# Nanobody mutants against a Streptomyces DUF4440 protein

The target was a DUF4440 domain-containing protein from Streptomyces.

Target sequence: MAGSRPERAGPRGSFARFSDRPGRPRSEHAMTAIGEDLNHQVLARAELAVSAFNSGDVATLDRLFAVDAISVQEDGSVLSGPERTKGRAEVLALGPVMTARVLECYVTSDTALLVVDWSIEVDTAEGGPERHSGTALDVLRRRGDDWLYVIDNPYGTQI

Starting nanobody sequence, numbered sequentially along the chain: QVQLVESGGALVQPGGSLRLSCAASGFTFSILIMRWYRQAPGKEREWVAAITKVLNSETYEDSVKGRFTISRDDARNTVYLQMNSLKPEDTAVYYCAARALNSDSENSNIETYTHWGQGTQVTVSS

This is the structural model for those sequences.
């Protein structure tokens, strides 16, 4: 009998590292000059999300999400509201370290889709480090110069 | 206020089985990890098994792998240790430990604290 599935073990967006993407910024080449500017805004938001995750900054990470955001669990179930926030805090309390690479970024005037290759490592002490990984499909919604996550979907393939 | 109460310890013959229970009460905030430890006479306390709730993972010390199984019942806020194929060297006081959030809000502070139970005696002898 396995324990409960991590409700919010997945990453929030991605942290784009040029060294982690072997010469394939495809999302940037698919856009006009205006689209490239919006692309950079979204990528910067994703970078902030990973930074907040790795620093355990619950308040900052929480502000990157829309109030109506959902988180898709590994089993395909959906969390929202207080349950989503609680699950995220539980994961961060374990002190995880995330590595993330944005594989693709698609942006319209008000909506973005990120495809993110992510992993986290958690040292739960006696048993040694635990590693979890996936490919996320995350959706963001624009608000002025800000972008807010509205769908956090760390295992993408289950939508 | 916060309590962990172990039960199920008994005297059993080698090759026998026991199931230990650890009931948690008084926790206002989430329990993140539940662990079993044991301490044999004259020895240091040693880790036996752990279940990390939010990551849905279970880990075991090498000498008990394949014989012991940790599990949980969220409705009863209880963790179990099923011990099969017991050996005399499994004789010990078994302790439950819980790492839990230690604040009145998960969103404002993510400090954790480890709480211990009082232990239950397992004796394996002919």
């Amino acid at each position: 009998m396995a324990g409960s599935r991590p409700e919010r073990a997945g990453p929030r967006g991605s942290f784009a590292r040029f060294s982690d993407r072997p010469g394939r910024p495809r999302s940037e080449h698919a856009m006009t000059a205006i689209g490239e500017d919006l692309n950079h805004q979204v990528l910067a938001r994703a970078e902030l999300a990973v930074s907040a995750f790795n620093s355990g900054d619950v308040a900052t990470l929480d502000r990157l999400f829309a109030v109506d955001a959902i988180s898709v669990q590994e089993d395909g179930s959906v969390l929202s509201g207080p349950e989503r926030t609680k699950g995220r805090a539980e994961v961060l309390a374990l002190g995880p370290v995330m590595t993330a690479r944005v594989l693709e970024c698609y942006v319209t005037s008000d909506t973005a889709l990120l495809v993110v290759d992510w992993s986290i490592e958690v040292d739960t002490a006696e048993g040694g480090p635990e590693r979890h990984s996936g490919t996320a499909l995350d959706v963001l919604r624009r608000r002025g110069d800000d972008w807010l996550y509205v769908i956090d979907n760390p295992y993408g393939t289950q939508i | 206020q916060v309590q962990l109460v172990e039960s199920g310890g008994a005297l059993v013959q080698p090759g026998g089985s026991l199931r230990l229970s650890c009931a948690a009460s008084g926790f206002t905030f989430s329990i993140l990890i539940m662990r079993w430890y044991r301490q044999a006479p004259g020895k240091e306390r040693e880790w036996v098994a752990a279940i990390t709730k939010v990551l849905n993972s279970e880990t075991y010390e090498d000498s008990v792998k394949g014989r012991f199984t940790i599990s949980r019942d969220d409705a009863r806020n209880t963790v179990y240790l099923q011990m099969n194929s017991l050996k005399p060297e499994d004789t010990a006081v078994y302790y439950c430990a819980a790492r839990a959030l230690n604040s009145d809000s998960e969103n404002s502070n993510i400090e954790t604290y480890t709480h211990w139970g009082q232990g239950t005696q397992v004796t394996v002898s002919s």

All structures and binding outcomes described here were computed, and none was measured experimentally.

Mutant 1. Changing binder Glu58 to Met was predicted to leave the nanobody far less able to bind than the starting design, which served as the first reference. Glu58, in CDR2, had only grazed target Met1, and the mutant could not be placed reliably on the target. So marginal a contact did not explain the loss.

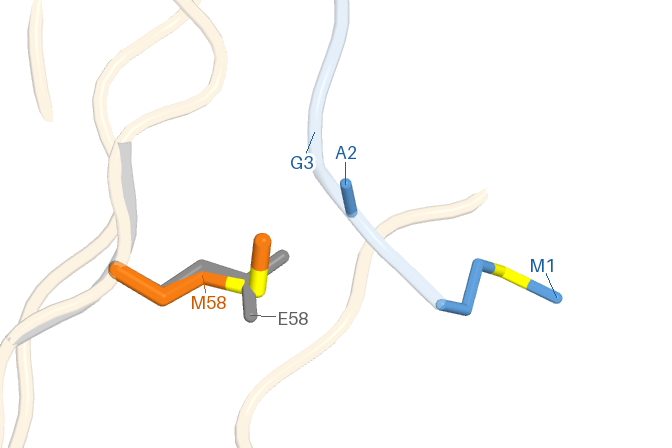
Glu58 to Met, overlaid on the reference pose near target Met1, Ala2 and Gly3, with the old side chain gray, the new one orange and target residues blue. Throughout, dashed lines are the polar contacts of just the one model drawn; the discussion ignores those that don't recur across predictions.

Mutant 2. Glu58 to Tyr appeared inconsequential for predicted binding. The binder took a different pose, in which Tyr58 gave up the light touch on target Met1 and found no stable partner. Glutamate thus seemed not to be strictly required here, but the reference stayed as it was.

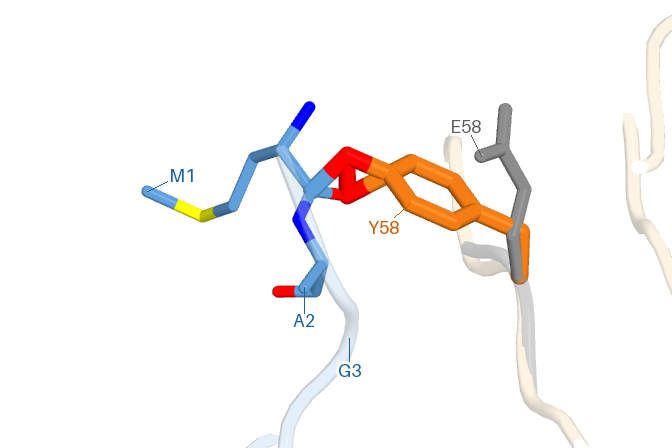
Glu58 to Tyr near target Met1, Ala2 and Gly3, with the old binder overlaid on the new pose.

Mutant 3. Relative to the reference, Leu32 to Asn was expected to bind far worse. Leu32, in CDR1, had rested against Glu90, Ala93 and Leu94 on a target helix, whereas the mutant had no dependable pose. A shorter, polar amide was probably a poor match for this largely nonpolar patch.

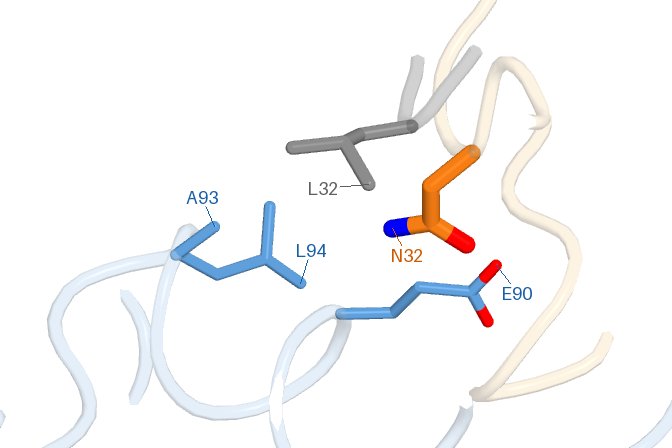
Leu32 to Asn, overlaid on the reference pose beside target Glu90, Ala93 and Leu94.

Mutant 4. In terms of modelled binding, Leu32 to Met was a large step backward. Methionine kept the position hydrophobic, yet no convincing arrangement replaced leucine's packing against the target helix. This suggested that the site depended on leucine's branched shape as well as its nonpolar character.

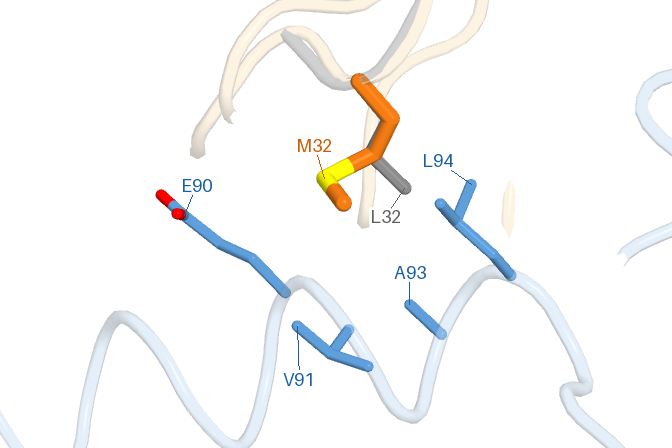
Leu32 to Met, overlaid on the reference pose beside target Glu90, Val91, Ala93 and Leu94.

Mutant 5. With Leu55 to Pro and Asn107 to Asp together, computed recognition of the target was poorer than in the reference. Leu55, in CDR2, had packed against target Leu94, Val122 and His132, while Asn107, in CDR3, had no lasting contact. The mutant's pose was uncertain. Proline may have removed packing and constrained the loop, but this pair could not separate the two changes.

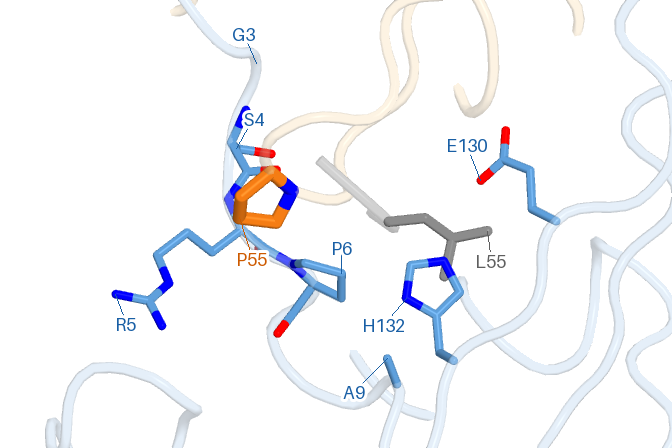
Leu55 to Pro, overlaid on the reference pose near target Gly3 through Pro6, Glu130 and His132.

Mutant 6. The predicted effect of Asn107 to Leu on binding was strongly detrimental. Asn107 had lacked a consistent target partner, and the mutant settled into no reliable pose, so the contacts offered no explanation. An effect on the conformation of CDR3 was one possibility.

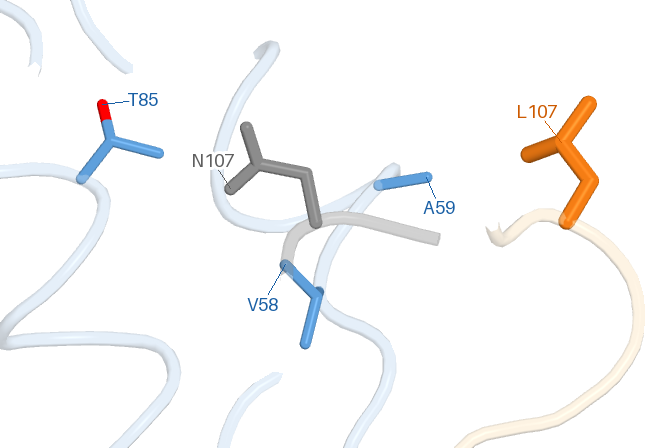
Asn107 to Leu, overlaid on the reference pose near target Val58, Ala59 and Thr85.

Mutant 7. Leu32 to Lys was predicted to leave the nanobody much less able to bind. Where leucine had covered target Glu90, Ala93 and Leu94, lysine gave no trustworthy placement. Any attraction to Glu90 apparently could not replace a compact hydrophobic fit, and the starting design remained the reference.

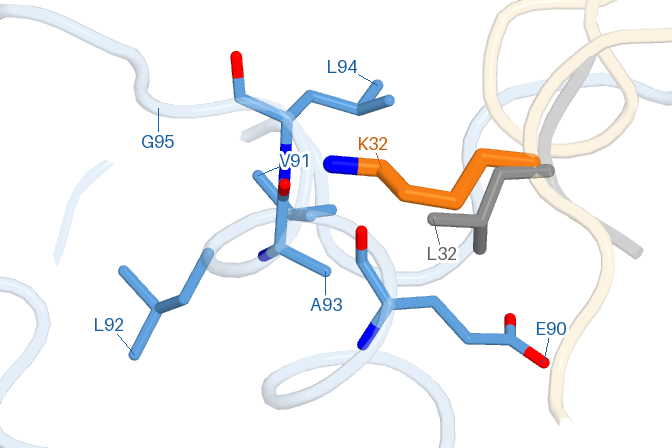
Leu32 to Lys, overlaid on the reference pose beside target Glu90 through Gly95.

Mutant 8. Leu55 to Phe appeared beneficial to modelled binding. Leucine had touched target Leu94, Val122 and His132; in a shifted pose, phenylalanine lay against Ile120, Val122 and His132, all on target strands. Binder Leu32 lost its contact with target Ala93. The larger, flat ring probably covered the strand surface more fully, and this mutant became the reference.

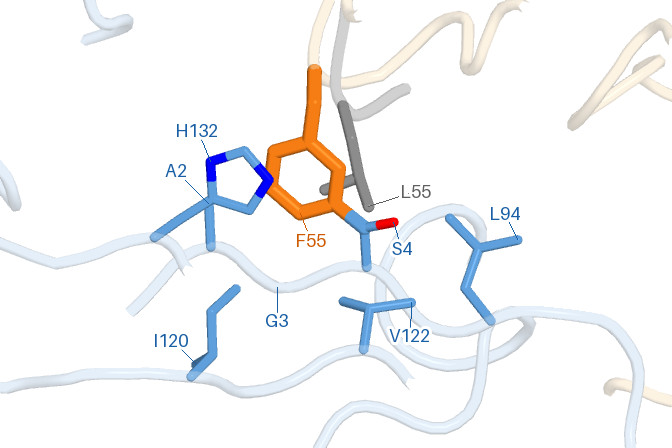
Leu55 to Phe among target Leu94, Ile120, Val122 and His132.

Mutant 9. Relative to the new reference, Arg35 to His was expected to bind worse. Arg35, in CDR1, had only brushed target Glu126, while His35 met target His40 in a different pose. Arginine's reach and positive charge may have helped orient the binder near the acidic target loop, and it was retained.

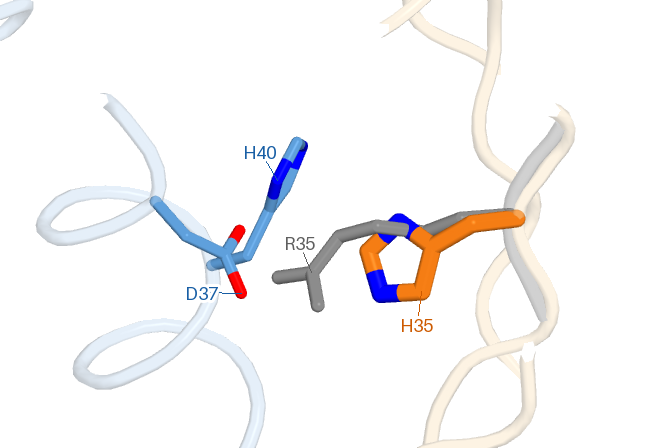
Arg35 to His near target Asp37 and His40, with the old binder overlaid on the new pose.

Mutant 10. For predicted binding, Phe55 to His with Glu106 to Thr was a major step backward. Phe55 had covered target Ile120, Val122 and His132, whereas Glu106, in CDR3, had scarcely reached target Pro82. The mutant could not be positioned with confidence. A smaller, more polar ring at 55 was a plausible cause, although neither change was tested alone.

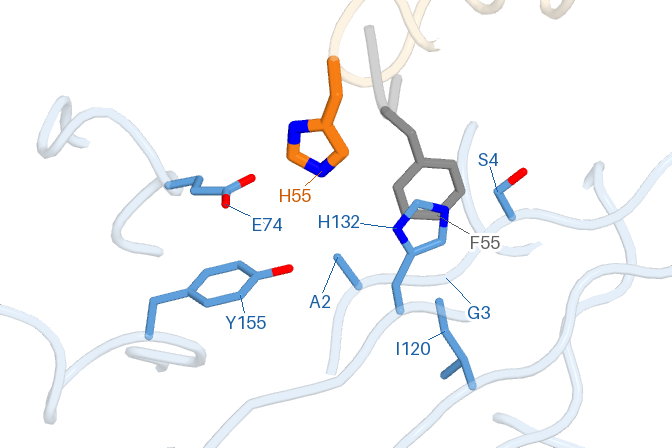
Phe55 to His, overlaid on the reference pose near target Glu74, Ile120, His132 and Tyr155.

Mutant 11. With Phe55 to Tyr, computed recognition was far poorer than in the reference. Tyrosine kept the contacts with target Ile120, Val122 and His132 and added Leu94. Binder Val54 also reached target Leu94, and binder Lys53 gained a salt bridge to target Glu90. These gains did not explain the result; the added hydroxyl may have been costly to bury in mostly nonpolar surroundings.

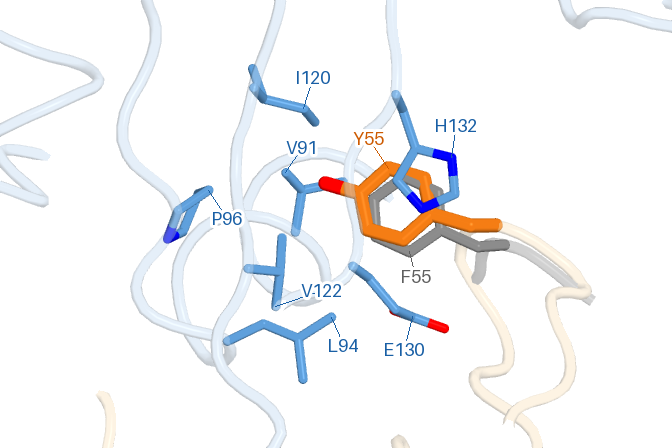
Phe55 to Tyr among target Leu94, Ile120, Val122 and His132.

Mutant 12. The modelled effect of Thr59 to Glu on binding was detrimental. Thr59, in CDR2, had leaned on target Glu130, and the change put a second negative charge close to that carboxylate. Repulsion probably outweighed a new contact between binder Arg35 and target Thr124, and threonine was kept.

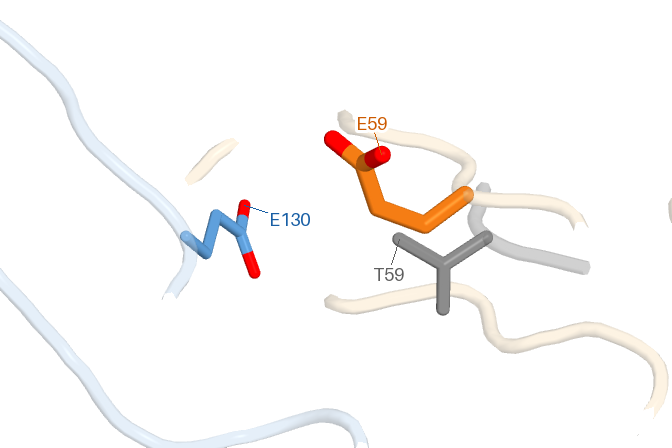
Thr59 to Glu beside target Glu130.

Mutant 13. Ser57 to His with Ile110 to Tyr was predicted to leave the nanobody far less able to bind. Ser57, in CDR2, had hydrogen-bonded to target Glu130, and Ile110, in CDR3, had nestled against target Gly56, Val58, Leu92 and Ala93. No well-defined pose emerged for the mutant. Either ring might have crowded its site, but their effects could not be told apart.

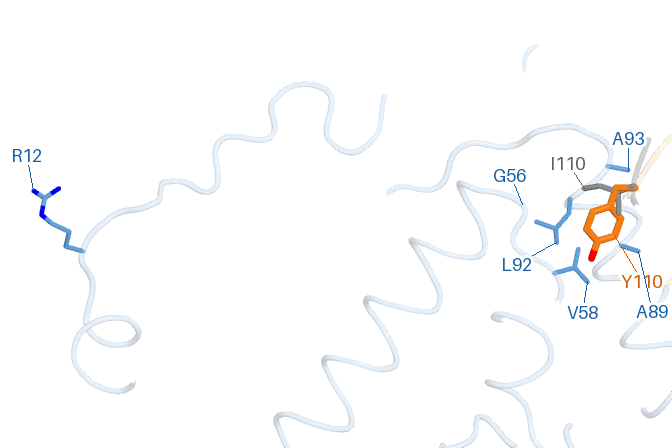
Ile110 to Tyr near target Gly56, Val58, Ala89, Leu92 and Ala93.

Mutant 14. Ser108 to Thr with Ile110 to Leu, both in CDR3, appeared beneficial to computed binding. Ser108 had skimmed target Val58 and Ala59, and Thr108 skimmed only Val58. Leu110 kept isoleucine's partners and added target Ala89. Elsewhere, binder Ile33 gained target Thr124, and binder Leu101 gained target Ala93. Leucine's different branching may have suited the nonpolar patch, though neither change was isolated. Both were carried into the new reference.

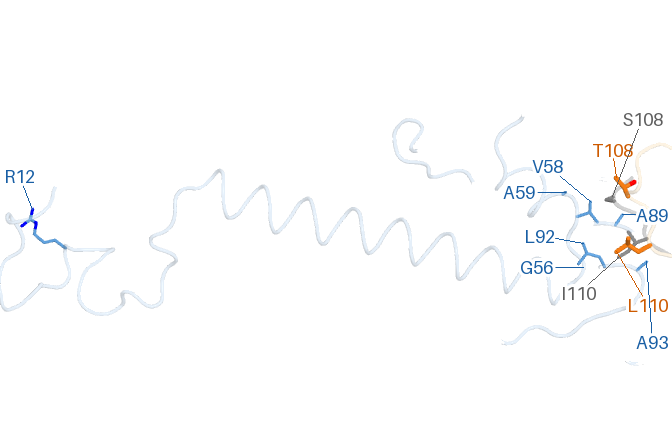
Ile110 to Leu and Ser108 to Thr near target Gly56, Val58, Ala59, Ala89, Leu92 and Ala93.

Mutant 15. Relative to that reference, Thr52 to Asn was expected to bind better. Thr52, in CDR2, had hydrogen-bonded to target Glu130; asparagine preserved the bond and also packed against that residue. Binder Val54 gained contact with target Leu94. The longer, neutral amide probably fitted more closely around the glutamate, and this mutant became the reference.

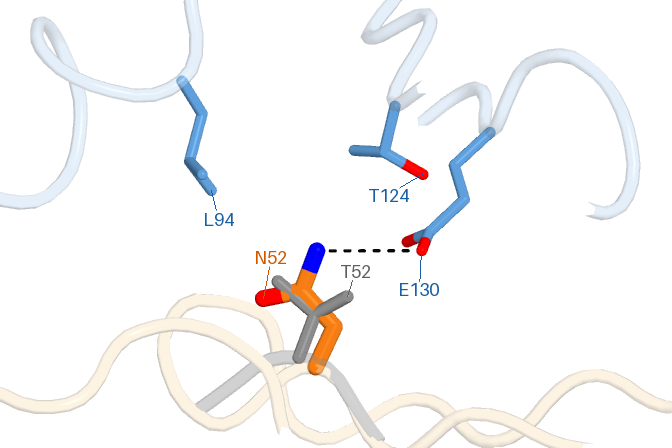
Thr52 to Asn near target Leu94, Thr124 and Glu130.

Mutant 16. In terms of predicted binding, Asn107 to Asp was neither a gain nor a loss. Asn107 by now rested on target Thr85, whereas aspartate only grazed target Val58. Unlike leucine, aspartate stayed polar, which may have been why it was tolerated. The result pointed toward proline as the problem in mutant 5, albeit in a different background. The reference kept Asn107.

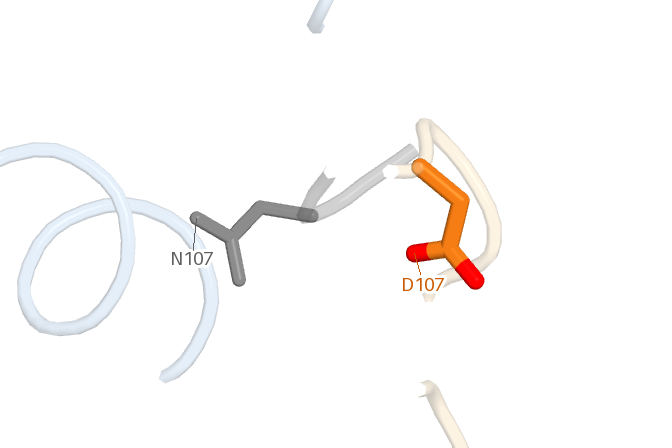
Asn107 to Asp, with the old binder overlaid on the new pose and no target residue close enough to draw.

Mutant 17. With Leu32 to Arg, modelled recognition was much poorer than in the reference. Leucine had sat against target Glu90 and Leu94, and the mutant's placement was unresolved. As with asparagine, methionine and lysine, the likely cause was the loss of leucine's particular fit against the helix.

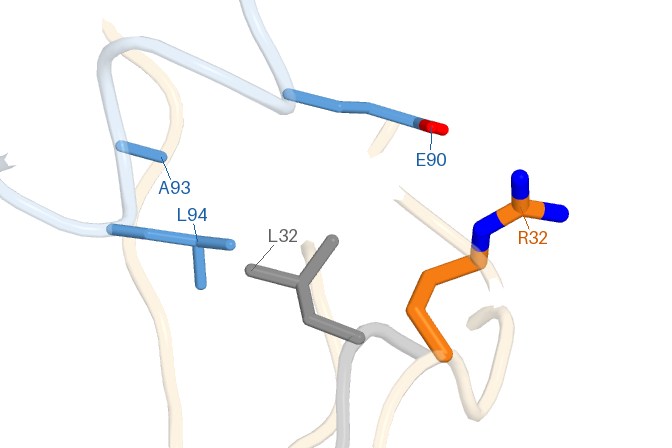
Leu32 to Arg beside target Glu90, Ala93 and Leu94.

Mutant 18. The computed effect of Asn52 to Lys on binding was strongly detrimental. Lysine replaced the hydrogen bond to target Glu130 with a salt bridge and pressed against target Thr124. Binder Lys53 also paired with target Glu90, and binder Leu101 reached target Ala89. However, binder Ile33 lost its packing on target Thr124, and binder Arg35 and Tyr37 lost their hydrogen bonds to the target's Thr124 backbone and Glu126, respectively. The long side chain probably disturbed the hold on this loop, costing more than the salt bridges returned.

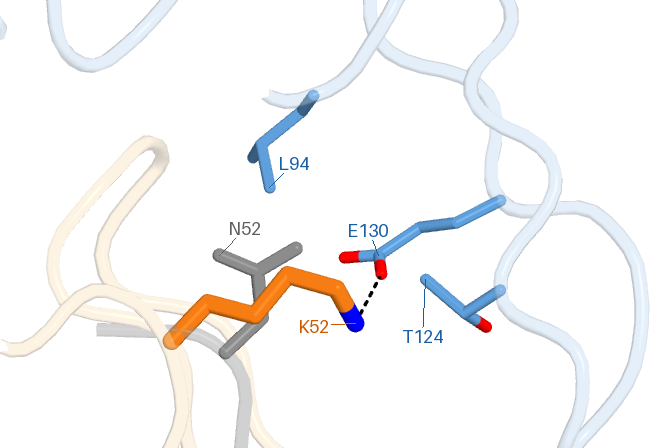
Asn52 to Lys near target Leu94, Thr124 and Glu130.

The best design overall was mutant 15, which carried Thr52 to Asn, Leu55 to Phe, Ser108 to Thr and Ile110 to Leu. It was predicted to bind far better than the starting design, and its interface was modelled with confidence.

Final sequence: QVQLVESGGALVQPGGSLRLSCAASGFTFSILIMRWYRQAPGKEREWVAAINKVFNSETYEDSVKGRFTISRDDARNTVYLQMNSLKPEDTAVYYCAARALNSDSENTNLETYTHWGQGTQVTVSS

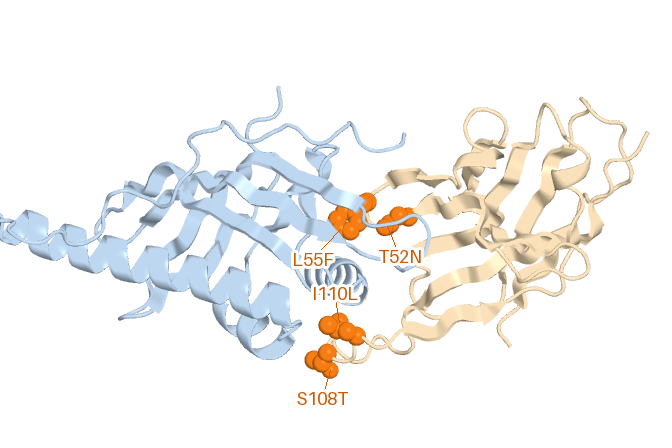
The whole final complex, with the target pale blue, the binder pale orange and side chains that differ from the start as orange spheres.

Overall, the predictions favored closely fitted hydrophobic side chains at three binder positions: leucine at 32 against target Glu90 and Leu94, phenylalanine at 55 against target Leu94, Ile120, Val122 and His132, and leucine at 110 against target Gly56, Val58, Ala89, Leu92 and Ala93. The last was tested only alongside Thr108.

At the target's acidic residues, the favored design relied on neutral hydrogen-bond donors, pairing binder Asn52 and Ser57 with target Glu130, binder Ser30 with target Glu90, and binder Tyr37 with target Glu126. Binder Ile33, Arg35 and Trp47 joined Tyr37 in holding the target loop from Thr124 to Gly127, while binder Arg99 bonded to the backbone of target Ala93.

On the binder, the predictions disfavored every tested replacement of Leu32, a polar ring at 55, a negative charge at 59, lysine at 52 and histidine at 35. Positions with little contact were not automatically safe, as methionine at 58 and leucine at 107 showed, and extra contacts or salt bridges did not by themselves mean better predicted binding.